# Reshaping a nanobody against a Chloroflexota thioredoxin-like protein

The target, a thioredoxin-like fold domain-containing protein from unclassified Chloroflexota: MKIKVLGTGCYNCIKLEALLAELLGELKLKATVERVDDPVAIERYMAGELPGLVIDEVLVCESRLPGREELKSWLIQAQAIPMKQSA

The starting nanobody (VHH): QVQLVETGGGLVQPGGSLKLSCAASGSSFSDYGFGWYRQAPGKQRELVATMTFTGLTYSEDSVKGRFTISRDNAKNTVYLQMNSLKPEDTAVYYCNAIDARHLSNPYWGQGTQVTVSS

This is the structural model for those sequences.
């Protein structure tokens, strides 16, 4: 599982990274978390406000901080993303 | 579009069992992951158990070994088998459906009340 936090170090970006670290530990999921702060790279994924959240190349959320239980559900469900590549 | 209807809630004695059903109407049942949540009085809604569309399951530690999530693709229905029920399991139970391509847009059912009391 490869996670990208799209953001330039904003308050909500830092909160999102902290929440991800907590939940990945709780769920015992192996994942990489990368901050993407290059504006050109960010525009390839999203057009809305920061932060953005990308899981295995799928834009999951933009323009808000997800709730804890919401993000937990996404991390669990995202384990199936590599197996579901159909349009 | 998918619509979800929970059934199977009710009053049960401690140590008893209930089986909740979440009937999905609409196309593409096999493309969805599903989750069960509960909200007890005065508490925040919490995740109970989930199943990915590929069949991977997760259960919270507080219910692990007691609750089992399953699906019946022929009936387009997801189940939560609840065994060894405790008063602390008293809550409204909700199911949701999630398309892995649109994780932030779950569909929710209306909820069913489970009460564990003597």
């Amino acid at each position: 599982m490869k996670i990208k936090v799209l953001g330039t170090g904003c308050y909500n970006c830092i909160k999102l990274e902290a929440l991800l670290a907590e939940l990945l530990g709780e769920l015992k999921l192996k994942a990489t978390v990368e901050r993407v702060d290059d504006p050109v790279a960010i525009e390839r994924y999203m057009a809305g406000e920061l932060p953005g959240l990308v899981i295995d190349e799928v834009l999951v959320c933009e323009s808000r901080l997800p709730g804890r239980e919401e993000l937990k559900s996404w991390l669990i469900q995202a384990q199936a993303i590599p197996m579901k590549q159909s349009a | 579009q998918v619509q979800l209807v929970e059934t199977g809630g009710g009053l049960v004695q401690p140590g008893g069992s209930l089986k909740l059903s979440c009937a999905a109407s609409g196309s593409s049942f096999s493309d969805y992951g599903f989750g069960w949540y509960r909200q007890a009085p005065g508490k925040q809604r919490e995740l109970v158990a989930t199943m990915t569309f590929t069949g991977l399951t997760y259960s919270e530690d507080s219910v692990k070994g007691r609750f089992t999530i399953s699906r019946d693709n022929a009936k387009n229905t997801v189940y939560l088998q609840m065994n060894s029920l405790k008063p602390e399991d008293t809550a409204v139970y909700y199911c949701n459906a999630i398309d892995a391509r649109h994780l932030s847009n779950p569909y929710w059912g209306q909820g069913t009340q489970v009460t564990v009391s003597s």

The site centred on the target's helix from Glu69 to Ile81, with a nearby strand carrying Val60. The binder's CDR2 lay against target Ile76, Gln77, Gln79 and Ala80, CDR3 reached Val60 and Trp74, and the framework made polar contacts with Glu69, Lys72 and Ser73. Numbering is sequential along each chain and follows no antibody scheme. All structures and effects on binding were computed, not measured.

## Asp31Ser/Leu103Ala

With Asp31Ser/Leu103Ala, affinity was predicted to fall below that of the starting design. Binder Leu103 had packed against target Val60 and Trp74, its backbone hydrogen-bonded to Trp74, while Asp31 only grazed target Lys84. The variant could not be placed reliably. Lost hydrophobic contact at 103 seemed the likelier cause, though the mutations were not separated.

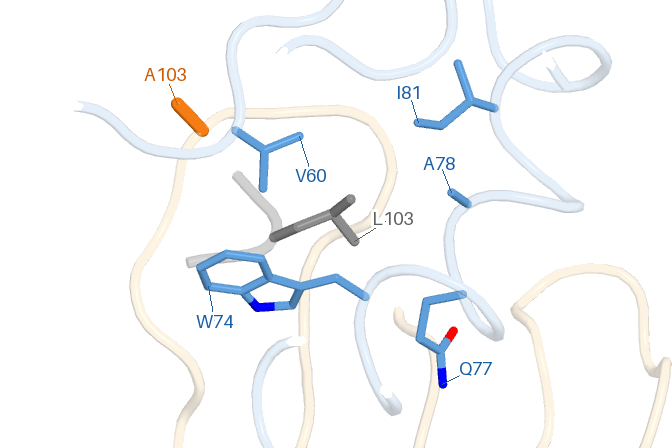
Leu103Ala on the earlier pose, with the old side chain gray, the new one orange, and target Val60 and Trp74 among the blue residues. Each close-up shows one of several predicted models, with close polar atoms joined by dashes; the text counts only contacts that most of the models share.

## Asp31Gln/Gly33Lys/Tyr58Glu

Asp31Gln/Gly33Lys/Tyr58Glu seemed unfavorable to modelled binding, and no convincing pose emerged. Binder Tyr58 had rested on target Leu27 and Ile76, poor company for a carboxylate. Lysine at 33 may also have crowded target Gln77.

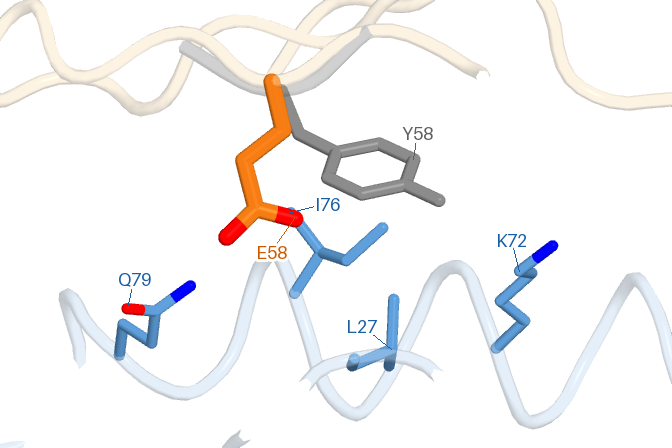
Tyr58Glu on the earlier pose, near target Leu27 and Ile76.

## Phe53Met/Tyr58Val

Given Phe53Met/Tyr58Val, the variant was expected to fall short of the starting design. Its pose was uncertain. It gave up both the ring that met target Ala80 and Lys84 and the one covering Leu27 and Ile76, a patch valine was perhaps too short to reach.

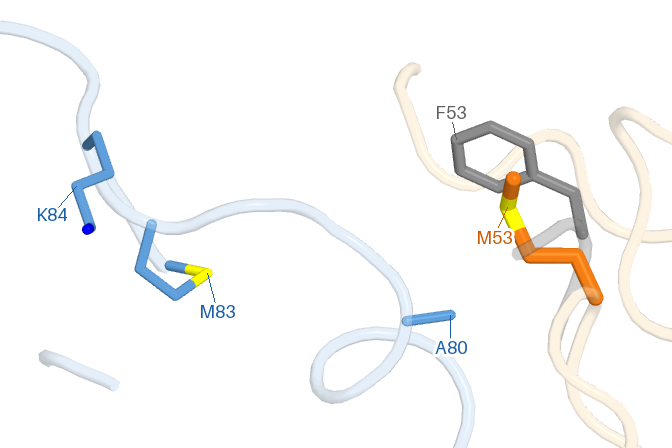
Phe53Met beside target Ala80, Met83 and Lys84.

## Leu103Phe

The binder was changed by Leu103Phe, and predicted binding suffered. No dependable pose remained. Since phenylalanine is also hydrophobic, the site by target Val60 and Trp74 apparently selected for shape as well.

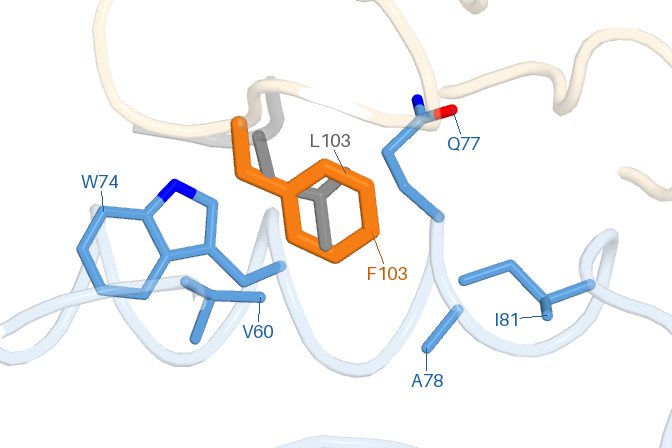
Leu103Phe beside target Val60, Trp74 and Ile81.

## Phe53Ser

For this binder, Phe53Ser helped computed binding and was carried forward. Serine only brushed target Gln77 and Ala80, but other contacts appeared: binder Phe34 made a backbone hydrogen bond to Gln77, Thr54 met Ala80, and Leu103 met Gln77. Removing the ring may have let the loops settle against the helix.

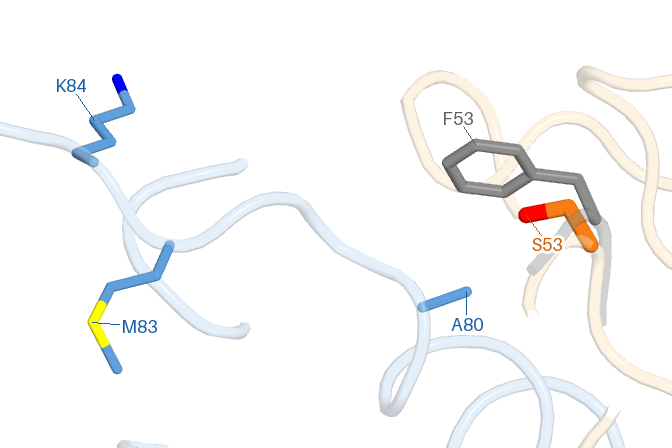
Phe53Ser beside target Ala80, Met83 and Lys84.

## Thr52Ser/Leu103Met

Engineered into the best design so far, Thr52Ser/Leu103Met was predicted to loosen binding greatly. Binder Thr52 had touched target Ile76, and Leu103 had sat among target Val60, Trp74, Gln77 and Ala78. Both mutations removed branching, which may have spoiled the fit, but there was no reliable pose to inspect.

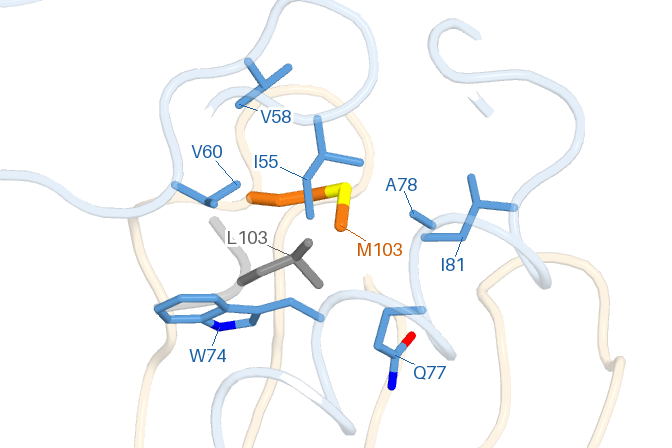
Leu103Met among target Val60, Trp74, Gln77 and Ala78.

## Phe34Tyr/Tyr58Arg/Leu103Gln

With Phe34Tyr/Tyr58Arg/Leu103Gln, predicted affinity fell steeply, and the binder found no clear position. Its residue 34 had bonded through the backbone, which tyrosine could in principle preserve. Suspicion fell more on the polar groups introduced at 58 and 103, both facing hydrophobic target surface.

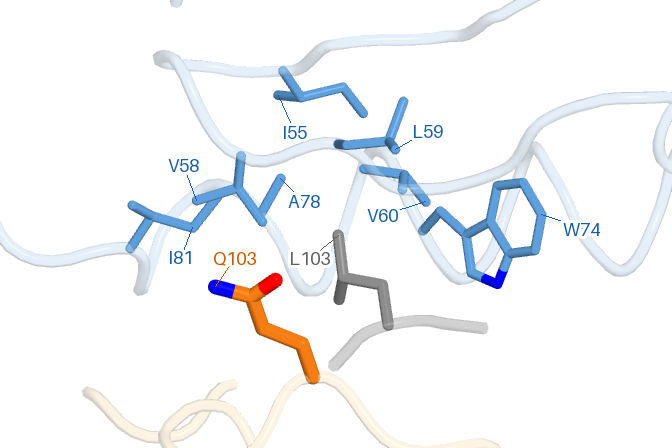
Leu103Gln on the earlier pose, near target Val60 and Trp74.

## Asp31Ala

Asp31Ala appeared inconsequential for computed binding and was not kept. Neither side chain held a steady target contact from this CDR1 position, so there was presumably little to lose.

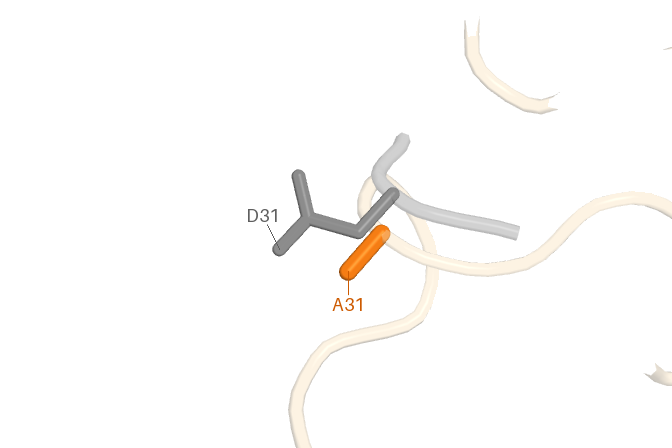
Asp31Ala, with no target residue near enough to draw.

## Ile98Val/Asp99His/Ala100Pro

Given Ile98Val/Asp99His/Ala100Pro, the variant was expected to surpass the best design so far, and it took over. In CDR3, valine kept the contact with target Gln77, and residue 99 still had no steady partner. Proline extended alanine's contact with target Ile81 to Ala80. It may also have stiffened the loop, although this variant alone could not assign the credit.

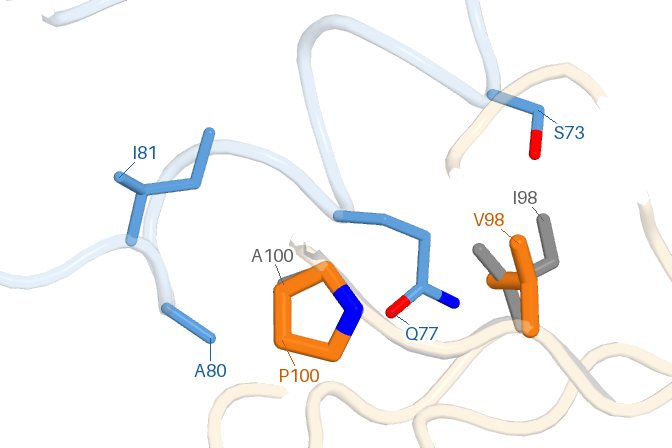
Ala100Pro and Ile98Val along target Ser73, Gln77, Ala80 and Ile81.

## Leu103Glu

The next mutation was Leu103Glu, and severe impairment of predicted binding followed. The model offered no trustworthy pose. Burying a charge against target Val60, Trp74 and Ala78 would probably strip away its water without compensation.

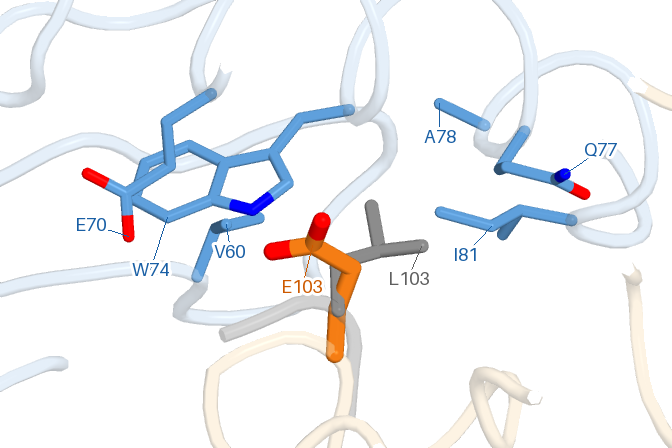
Leu103Glu on the earlier pose, near target Val60, Glu70 and Trp74.

## Ser53Ala/Thr54Ile

Ser53Ala/Thr54Ile helped modelled binding, and both mutations were retained. The contacts did not explain why: binder residue 53 still skimmed target Gln77 and Ala80, and 54 still leaned on Ala80. A less polar CDR2 may simply have been easier to bury.

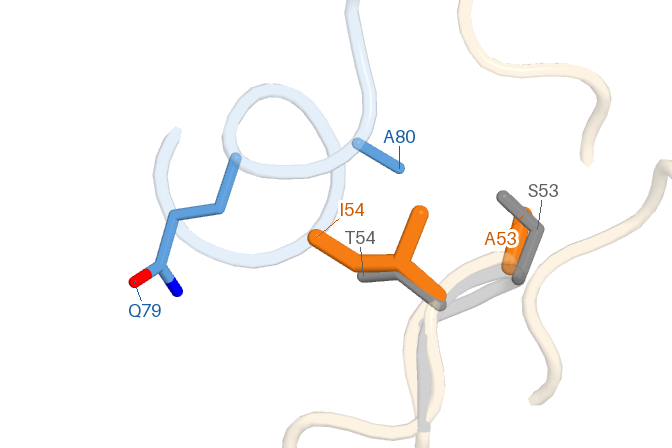
Thr54Ile and Ser53Ala beside target Gln79 and Ala80.

## Arg101Val/Leu103Phe

Built into the best design so far, Arg101Val/Leu103Phe sharply loosened predicted binding. Valine, like arginine, scarcely reached the target. Phenylalanine picked up target Ile55 and Ile81 but left Gln77, and binder Phe34 lost its backbone hydrogen bond to that glutamine. The larger ring may have displaced the binder, consistent with the earlier result for Leu103Phe alone.

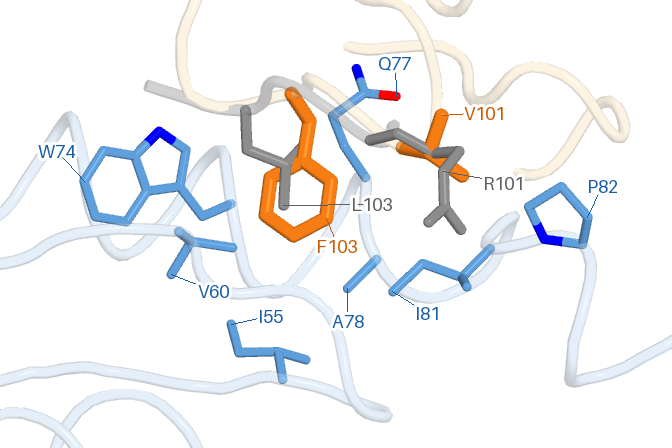
Leu103Phe and Arg101Val near target Ile55, Val60, Trp74 and Pro82.

## Met51Ile/Arg101Trp/His102Arg

With Met51Ile/Arg101Trp/His102Arg, affinity was predicted to rise, and the set was adopted. Where arginine had grazed target Val58, tryptophan spread across Val58, Ile81 and Lys84. Binder residues 51 and 102 remained marginal, making the broad indole a plausible but unproven cause. Elsewhere, binder Asp31 gained a salt bridge to target Lys84, Ile54 reached target Met83, and Tyr58 replaced Leu47 against target Lys72.

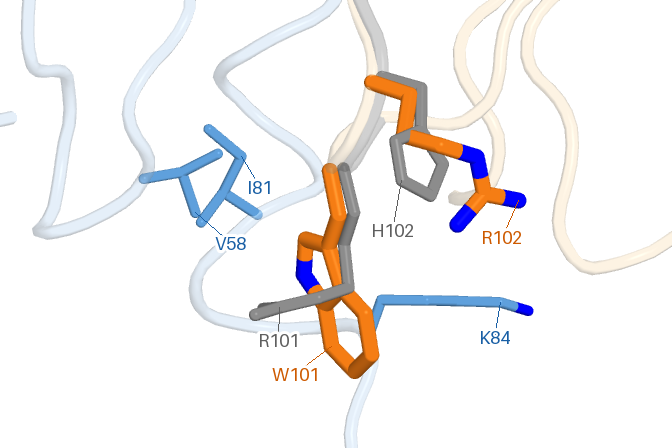
Arg101Trp and His102Arg with target Val58, Ile81 and Lys84.

## Thr52Asp/Pro100Phe

Thr52Asp/Pro100Phe looked strongly unfavorable to computed binding and left the pose unresolved. Aspartate brought charge to a position facing target Ile76, while phenylalanine replaced a compact ring fitted against target Ala80, Ile81 and Lys84. Either could have been responsible.

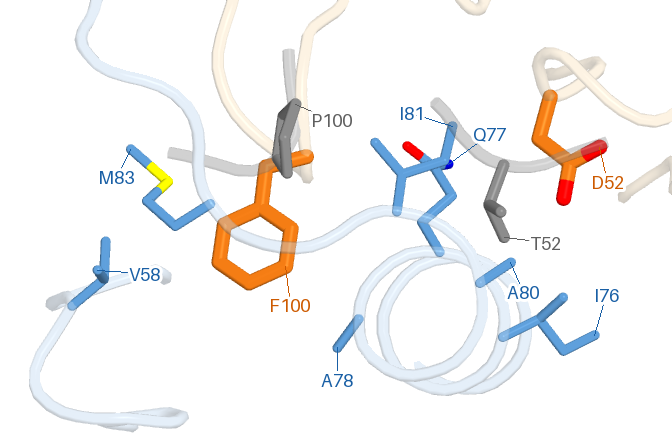
Pro100Phe and Thr52Asp near target Ile76, Ala80 and Ile81.

## Pro100Ala

Given Pro100Ala, the variant was expected to fall far short of the best design so far. Alanine only brushed target Ile81 and Lys84. Binder Trp101 also lost Ile81 and Asp31 lost its salt bridge, although Leu47 regained target Lys72. This reversion isolated the proline and suggested that it positioned its neighbours besides making its own contacts.

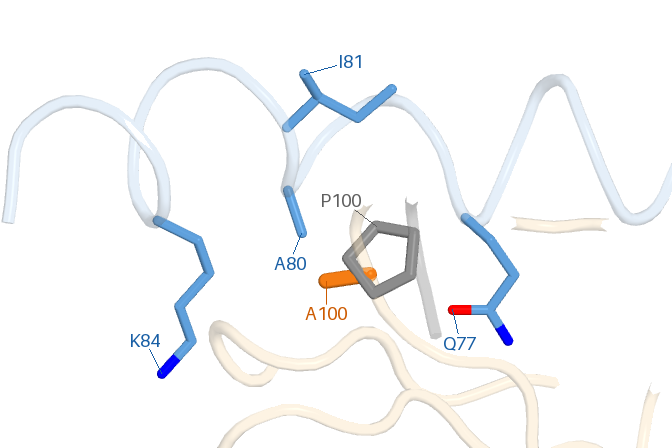
Pro100Ala beside target Ala80, Ile81 and Lys84.

## Val98Ile/Pro100Ala

The binder was changed by Val98Ile/Pro100Ala, with a large predicted loss of binding. Residue 98 slipped off target Gln77, and 100 kept only glancing contacts. Hydrogen bonds from binder Tyr37, Leu47 and Ser104 to target Ser73, Glu69 and Val60, respectively, disappeared. Since Pro100Ala was already damaging alone, isoleucine's share remained unclear.

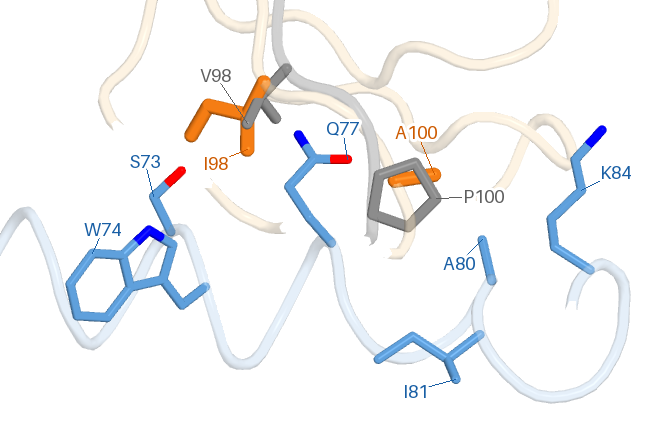
Pro100Ala and Val98Ile along target Ser73, Gln77 and Ile81.

## Asp31Arg/Thr50Ile

For this binder, Asp31Arg/Thr50Ile helped predicted binding and was kept. Threonine had hardly reached the helix, whereas isoleucine packed against target Ser73, Ile76 and Gln77. Arginine traded the salt bridge with target Lys84 for contact with Met83 and Gln85. Binder Leu47 settled against target Glu69, while Tyr37 lost its hydrogen bond to target Ser73. The added packing apparently outweighed the polar losses, though neither mutation was tested alone.

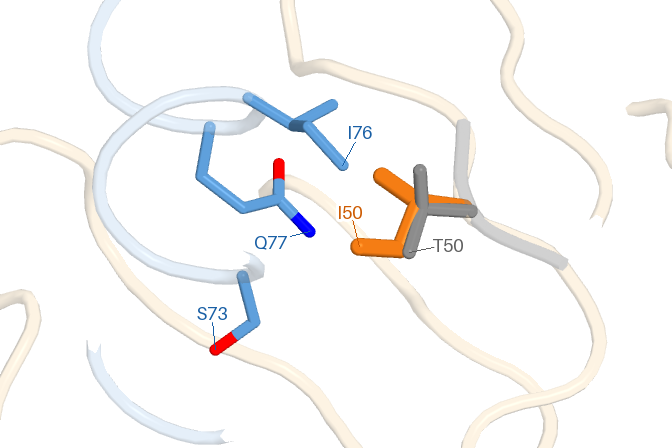
Thr50Ile beside target Ser73, Ile76 and Gln77.

## The final design

The best design overall carried Asp31Arg/Thr50Ile/Met51Ile/Phe53Ala/Thr54Ile/Ile98Val/Asp99His/Ala100Pro/Arg101Trp/His102Arg. It was predicted to bind far better than the start, with a confidently modelled interface.

Its sequence: QVQLVETGGGLVQPGGSLKLSCAASGSSFSRYGFGWYRQAPGKQRELVAIITAIGLTYSEDSVKGRFTISRDNAKNTVYLQMNSLKPEDTAVYYCNAVHPWRLSNPYWGQGTQVTVSS

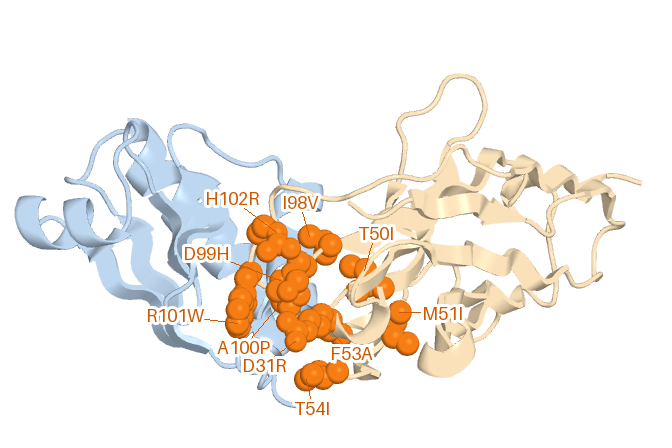
The final complex, with the target pale blue, the binder pale orange, and side chains differing from the start as orange spheres.

## What this target wants from a binder

The predictions favored closely fitted hydrophobic side chains along the target helix and neighbouring strand. In CDR3, that meant leucine at 103 against target Val60 and Trp74, and proline at 100 against Ala80 and Ile81. Tryptophan at 101 and isoleucines at 50 and 54 suited the surrounding surface, although each arrived with other mutations. Position 53 did better small than as phenylalanine.

The favored designs also kept binder Thr52 and Tyr58 over target Ile76, positions changed only in combinations. Around this packing lay polar anchors: binder Glu60 paired with target Lys72, and hydrogen bonds involving backbone joined binder Phe34, Leu47, Leu103 and Ser104 to target Gln77, Glu69, Trp74 and Val60, respectively.

The predictions argued against replacing Pro100 or Leu103 and, more tentatively, against charge at 52 or 58. Every variant that altered Leu103 fared worse, whether the replacement was smaller, larger, more flexible or polar, so hydrophobicity alone appeared insufficient without a matching shape.